Designing a minibinder against a YbaB/EbfC family protein

The target is a YbaB/EbfC family nucleoid-associated protein from Micromonosporaceae.

Target sequence: MSINQEQLNHLRQQALALQAEVANVQEAMNATEVTGVAADGQVTVTMTAAGEFLSVHLDPNVLEDNPADEVEALILAALRDATAQLKDHAAQRTGAISSVLDRLRAS

Starting binder sequence: NEEEEEEDDEEELELIEEIIEEFESMEEELESLLSKLKSKGGGFVPYDKPKLFKEVLEQLKAFKKFLKKYKRENQ

Predicted complex (target, then binder):
Amino acid sequence: MSINQEQLNHLRQQALALQAEVANVQEAMNATEVTGVAADGQVTVTMTAAGEFLSVHLDPNVLEDNPADEVEALILAALRDATAQLKDHAAQRTGAISSVLDRLRAS
Amino acid sequence: NEEEEEEDDEEELELIEEIIEEFESMEEELESLLSKLKSKGGGFVPYDKPKLFKEVLEQLKAFKKFLKKYKRENQ
Repeated sequence: MSINQEQLNHLRQQALALQAEVANVQEAMNATEVTGVAADGQVTVTMTAAGEFLSVHLDPNVLEDNPADEVEALILAALRDATAQLKDHAAQRTGAISSVLDRLRAS
Repeated sequence: NEEEEEEDDEEELELIEEIIEEFESMEEELESLLSKLKSKGGGFVPYDKPKLFKEVLEQLKAFKKFLKKYKRENQ
């Protein structure tokens, strides 16, 4: 026996853990939608975890009550809220992947 | 060691082959993920860490290359 059996089992366990985390990312990209909000929900933007923009909705009062530059700022705020939510989800998933990768490199 | 007995070497080589197959499956999933990130790019990419995913892929390929070399040298 030239290779340590314990080392082989360790590599297998780490491969399975990494596979699970990659699968979690792919599932999130396929299924996750978020809604970013501004102006107490009067402006919303919906997008996917894959970065696909789905819709923008403006309450009619937003256009009536605000000049164009304020409406533009509200849309941008809703976009930033949506992307912040997605960044938080992605950071959790990539952090898990990074942890497994670090264990593989330390082996 | 490369000069170990064939019975023990056969079990070891079967285990190594299973690990290689697991790494190949992960490589396919990672390449699919990287492809999805490229096709969905437009200005915002929530998984904006392509370097991390590429590093994972490179590490898996390095381990697989090592295991394949070991398998060839031990039959």

All structures and binding outcomes described here come from computation, and none has been measured.

Round 1 makes the replacements Y47→E + F63→W in the starting binder. Y47, in the loop between its two helices, lies against target V25, M29, A90 and R93, while F63 in helix 2 meets target L11 and L104. The pair is predicted to be harmful. No reliable binding geometry emerges. A charge in a largely nonpolar patch or an oversized ring could be responsible, and the starting design remains the current lead.

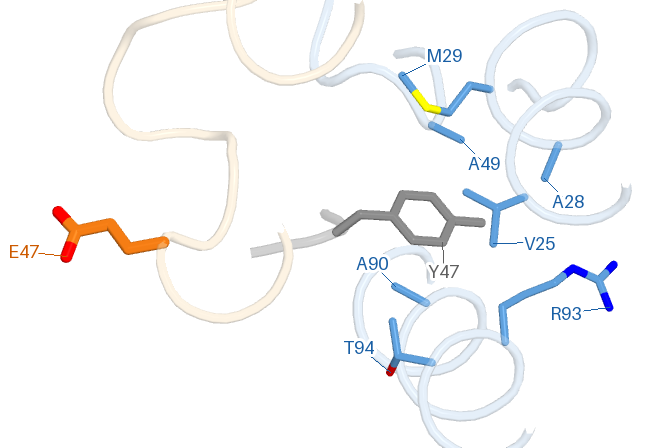
Y47→E is overlaid on the earlier pose near target V25, M29, A90 and R93, with the old side chain gray, the new one orange and target residues blue. Each close-up shows one of several predicted models, with close polar atoms joined by dashes; some don't hold up in repeat predictions, and the text doesn't count them.

Round 2 tries L60→M in helix 2, where leucine only grazes target L18. The replacement is predicted to be harmless but brings no gain, so it is not kept. Methionine rests more fully on L18, though the loss of binder salt bridges to target R12 may offset this.

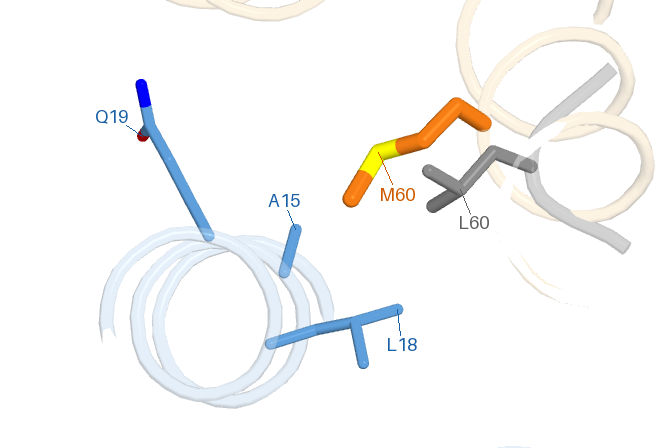
L60→M is shown with target A15, L18 and Q19.

In round 3, L15→F enlarges a helix 1 side chain that touches target L8. The predicted effect is neutral. The ring reaches both L8 and R12 of the target, but binder E18 loses its salt bridge to R12, which suggests an even trade.

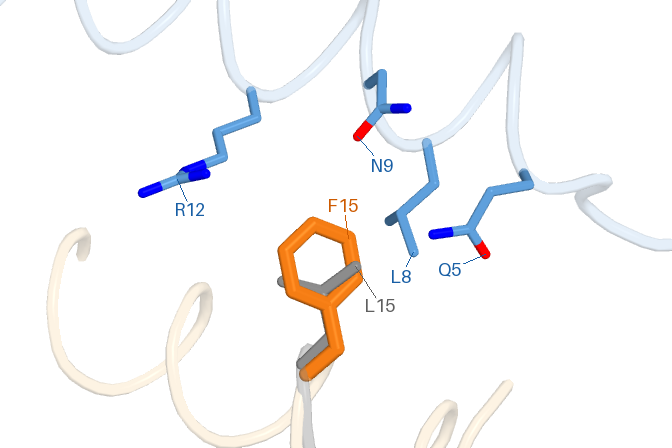
L15→F appears beside target L8 and R12, with the old binder overlaid on the new pose.

Round 4 combines S25→A + L37→F in helix 1. The serine brushes target Q19, and the leucine rests on target M29. Together they are predicted to be harmless, and the current lead stands. Alanine has no lasting contact and phenylalanine only skims M29, so the extra bulk apparently adds no useful packing.

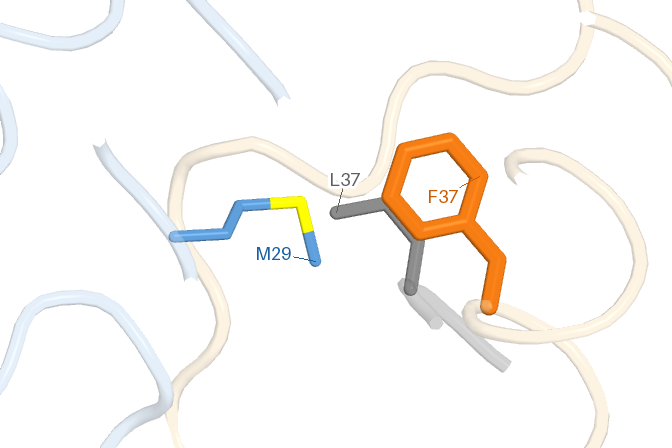
L37→F is shown next to target M29.

Round 5 introduces D9→L + Q59→T. Binder D9 in helix 1 has no stable partner, whereas Q59 in helix 2 lies on target L101. This pair is predicted to be helpful, and both replacements enter the current lead. Threonine keeps the L101 contact and adds a hydrogen bond to target R105, while the new leucine finds no partner. A compact side chain bearing both methyl and hydroxyl groups plausibly suits this mixed surface, but leucine may also favor the helix, and their contributions cannot be separated.

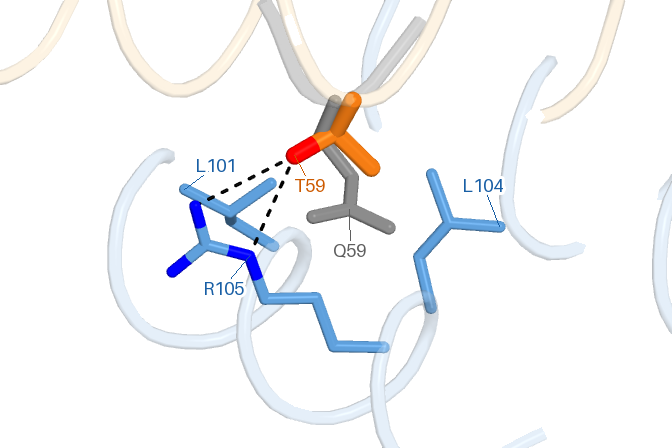
Q59→T is shown with target L101, L104 and R105.

In round 6, E22→D shortens a helix 1 residue that forms a salt bridge with target R12. Predicted binding is essentially unchanged, and glutamate stays. Aspartate makes the same bridge, probably because the flexible arginine can accommodate either length.

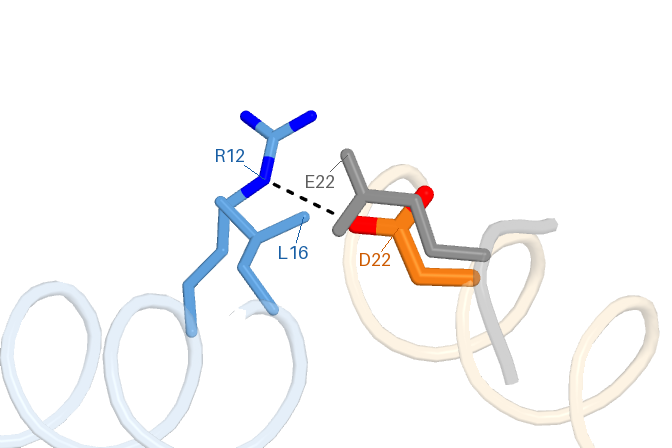
E22→D appears near target R12 and L16.

Round 7 tests K36→E + F63→N. Binder K36 in helix 1 lightly touches target Q26 and N30, and F63 sits against target L11 and L104. The combination is predicted to be severely harmful, leaving no dependable bound arrangement. Taking a ring away from two leucines is a likely cause, although the charge reversal may contribute.

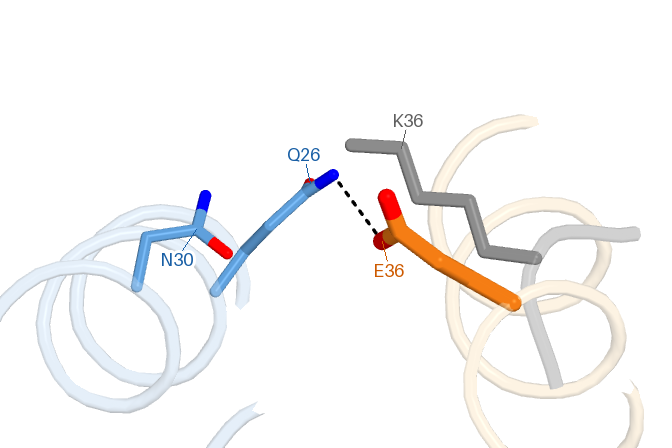
K36→E is shown with target Q26 and N30.

Round 8 makes E12→Q at a helix 1 position that contacts target L8. This is predicted to be harmless, without improving on the current lead. Glutamine retains L8 and hydrogen bonds to the backbone of target I3, suggesting that the negative charge is dispensable.

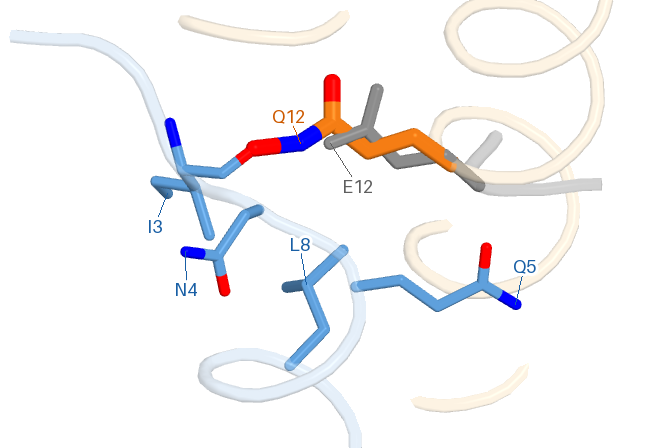
E12→Q appears among target I3, N4, Q5 and L8.

Round 9 applies E12→I to the same glutamate beside target L8. The model predicts a harmful effect. Isoleucine still touches L8, but the binder shifts: its loop contacts rearrange, and its E29 loses a backbone hydrogen bond with target Q26. Since glutamate and glutamine both serve, the site may prefer a flexible, polar-tipped side chain to a branched nonpolar one.

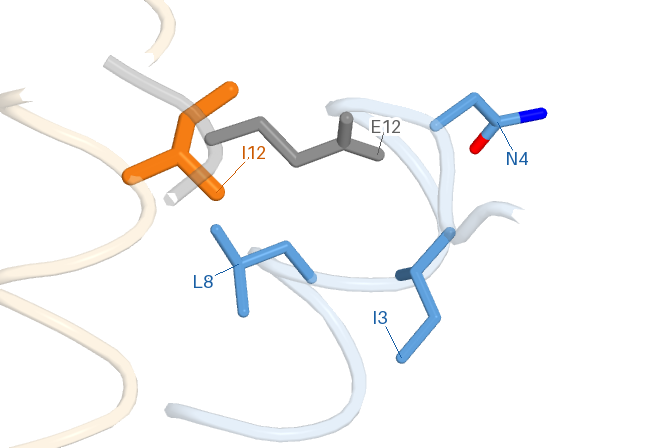
E12→I is shown with target I3, N4 and L8.

In round 10, T59→D replaces the binder threonine that touches target L101 and hydrogen bonds to target R105. It is predicted to be harmful, even though aspartate contacts both and forms a salt bridge with R105. The cost of stripping water from a carboxylate beside a leucine may outweigh the new ion pair.

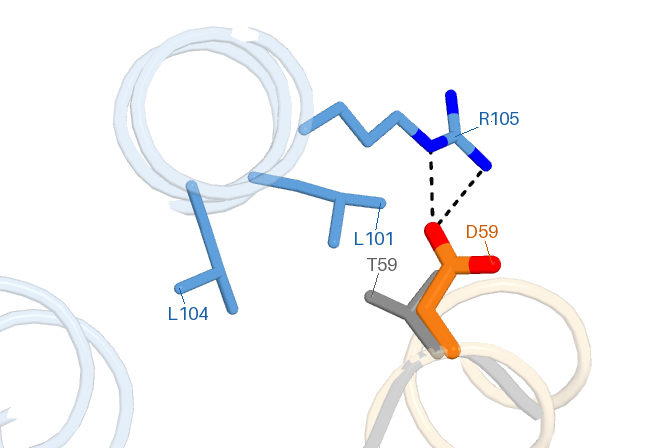
T59→D appears beside target L101, L104 and R105.

Round 11 pairs L52→T + E55→A in helix 2. The leucine nestles against target T94, I97 and S98, and the glutamate forms a salt bridge with target R105. The predicted result is very harmful, and the binder can no longer be placed with confidence. Nonpolar packing and charge pairing are probably weakened together, so neither replacement can be blamed alone.

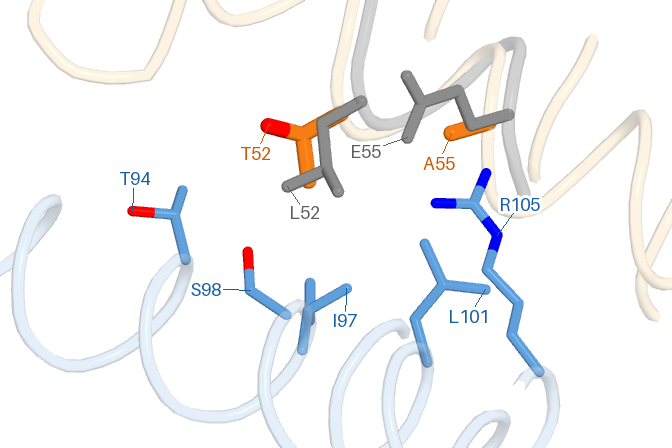
L52→T + E55→A is shown with target T94, I97, S98 and R105.

Round 12 tries M26→I in helix 1, where methionine meets target A15, L18 and Q19. The replacement is predicted to be helpful and joins the current lead. Isoleucine keeps the same partners, and binder L60 now settles on target L18. The stiffer side chain may fill this space with less loss of freedom on binding.

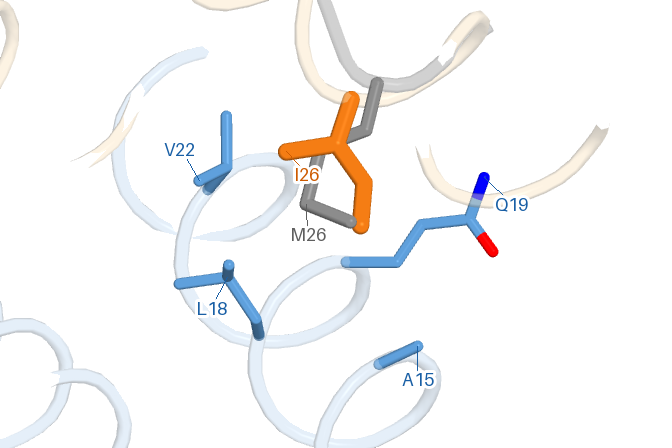
M26→I appears among target A15, L18, Q19 and V22.

In round 13, P46→A alters a loop residue lying on target A49 and L86. The change is predicted to be harmless, and proline is retained. Alanine touches target L86 and K87, while binder F44 loses contacts and binder V45 and Y47 gain them. The loop seems to redistribute its packing without net benefit.

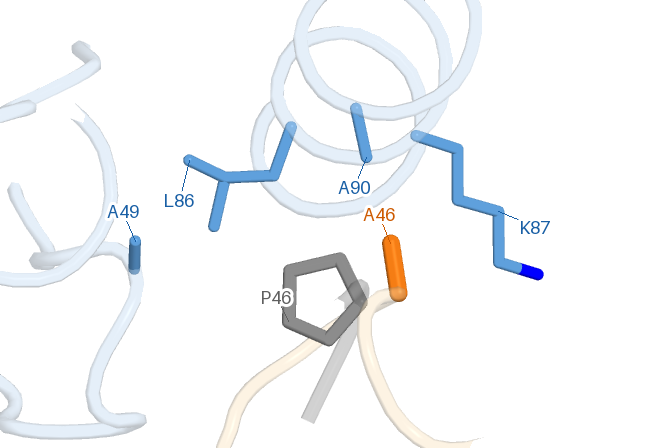
P46→A is shown with target A49, L86, K87 and A90.

Round 14 combines D48→I + L52→K. Binder D48 in the loop has no persistent contact, and L52 rests on target T94, I97 and S98. The pair is predicted to be harmful. Isoleucine reaches target A90 and lysine keeps the leucine's partners, but binder Y47 leaves target V25 as the loop contacts change. Either a charge near target I97 or the disturbed loop could explain the decline.

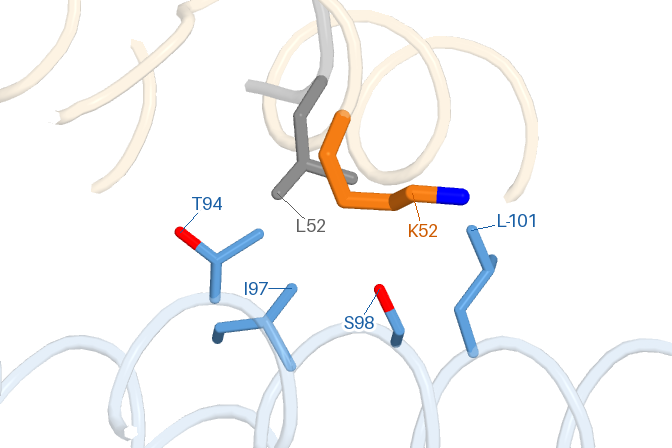
L52→K appears beside target T94, I97, S98 and L101.

Round 15 makes V45→G at a loop position with no steady partner on the target. Removing the side chain is predicted to be helpful, and glycine is carried forward. It only grazes target A49, but binder F44 moves from target M47, T83 and L86 to M29 and A50, and binder P46 gains target K87. Glycine's backbone freedom probably lets its neighbors seat themselves better.

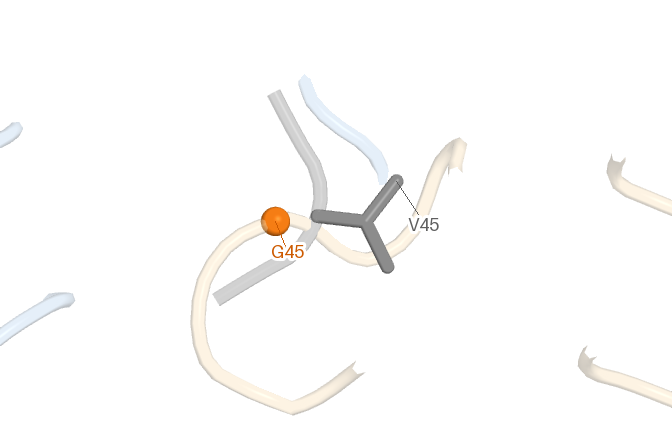
V45→G is shown with no target residue near enough to draw.

Round 16 tests G43→S + K49→W in the loop. The glycine skims target A49, A50 and G51, and the lysine just reaches target T94. In the prediction the pair is strongly harmful, with no trustworthy placement of the binder. Serine might restrict the turn, or tryptophan might crowd the interface.

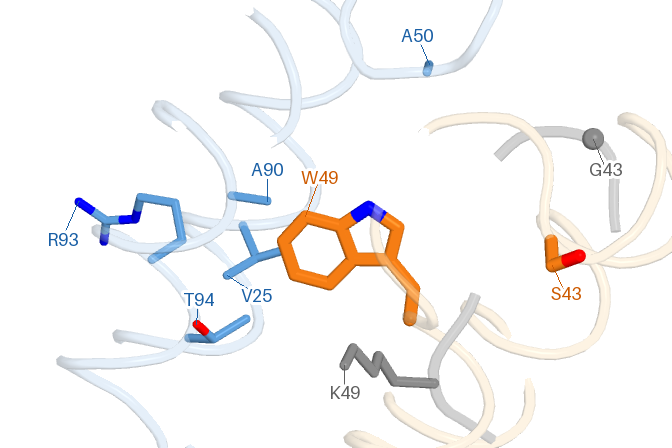
G43→S + K49→W appears with target V25, A50, A90, R93 and T94.

Round 17 tries P46→E + K49→W. Binder P46 now lies against target L86, K87 and A90, while K49 brushes target T94. This is also predicted to be very harmful, and again no well-defined complex forms. The shared tryptophan is a suspect, but so is a charge replacing proline's nonpolar ring.

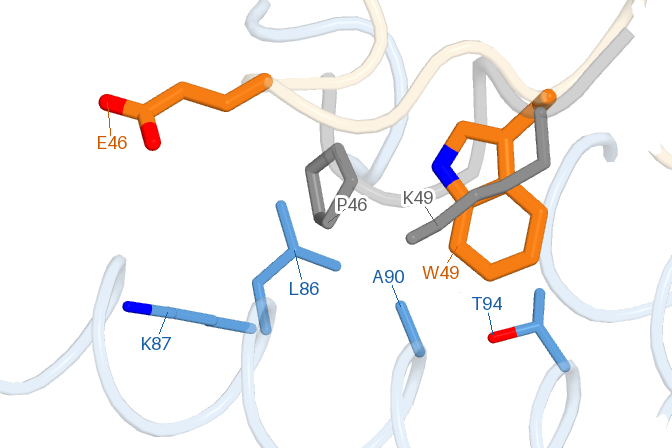
P46→E + K49→W is overlaid on the earlier pose near target L86, K87, A90 and T94.

In round 18, L15→E replaces the helix 1 leucine that now touches target L8 and R12. It is predicted to be harmless, leaving the current lead in place. Glutamate hydrogen bonds to target Q5 instead. Tolerance of leucine, phenylalanine and glutamate suggests a partly exposed position at the rim.

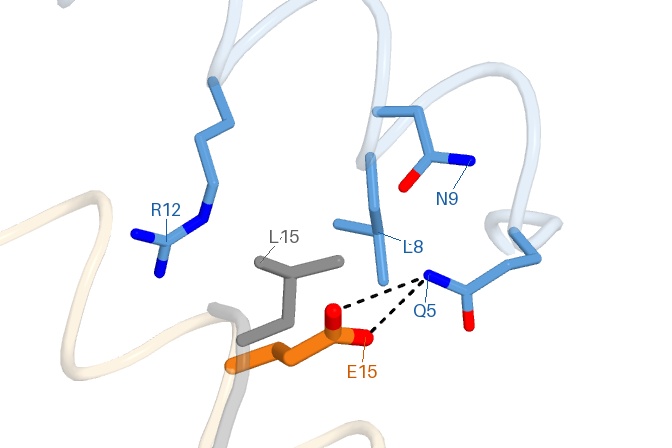
L15→E is shown with target Q5, L8, N9 and R12.

Round 19 joins E12→L + K49→W, at binder positions that respectively rest on target L8 and graze target T94. The outcome is predicted to be severely harmful. Leucine meets target L11, and tryptophan lies on target V25, A90 and R93, while helix 1 loses contacts with target V25, Q26 and N30. Tryptophan may be intruding on the patch used by binder Y47, although it is never tested alone.

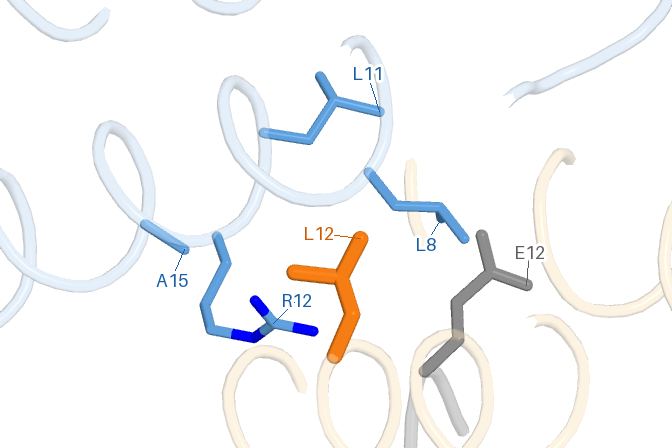
E12→L appears near target L8, L11, R12 and A15, with the old binder overlaid on the new pose.

The best design carries D9→L + M26→I + V45→G + Q59→T. It is predicted to bind far better than the start, with a confidently modelled interface.

Final binder sequence: NEEEEEEDLEEELELIEEIIEEFESIEEELESLLSKLKSKGGGFGPYDKPKLFKEVLETLKAFKKFLKKYKRENQ

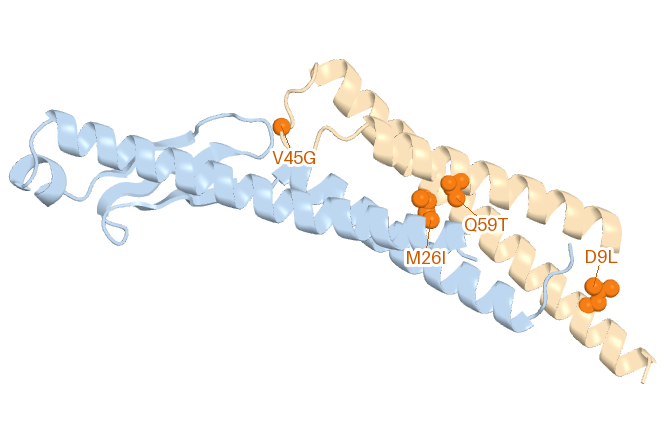
The whole final complex shows the target in pale blue, the binder in pale orange and the side chains that differ from the start as orange spheres.

The predictions favor a long nonpolar binder face along the target's helices. In helix 1, I16, I19, F23, I26, L30, L33 and L37 follow the target from L8 to M29, with isoleucine preferred to methionine at position 26. In helix 2, L52 covers target I97, and F63 spans target L11 and L104. Acidic binder residues E18 and E55 pair with target R12 and R105. Binder position 12 does best with glutamate or glutamine, and position 59 prefers threonine to aspartate, although its hydrogen bond is absent from the final model.

In the binder loop, the predictions favor glycine at 45, with F44, P46 and Y47 supplying the packing. They argue against isoleucine at 12 and, on the evidence of paired replacements only, against tryptophan at 49, glutamate at 46 or 47, and polar side chains at 52 or 63.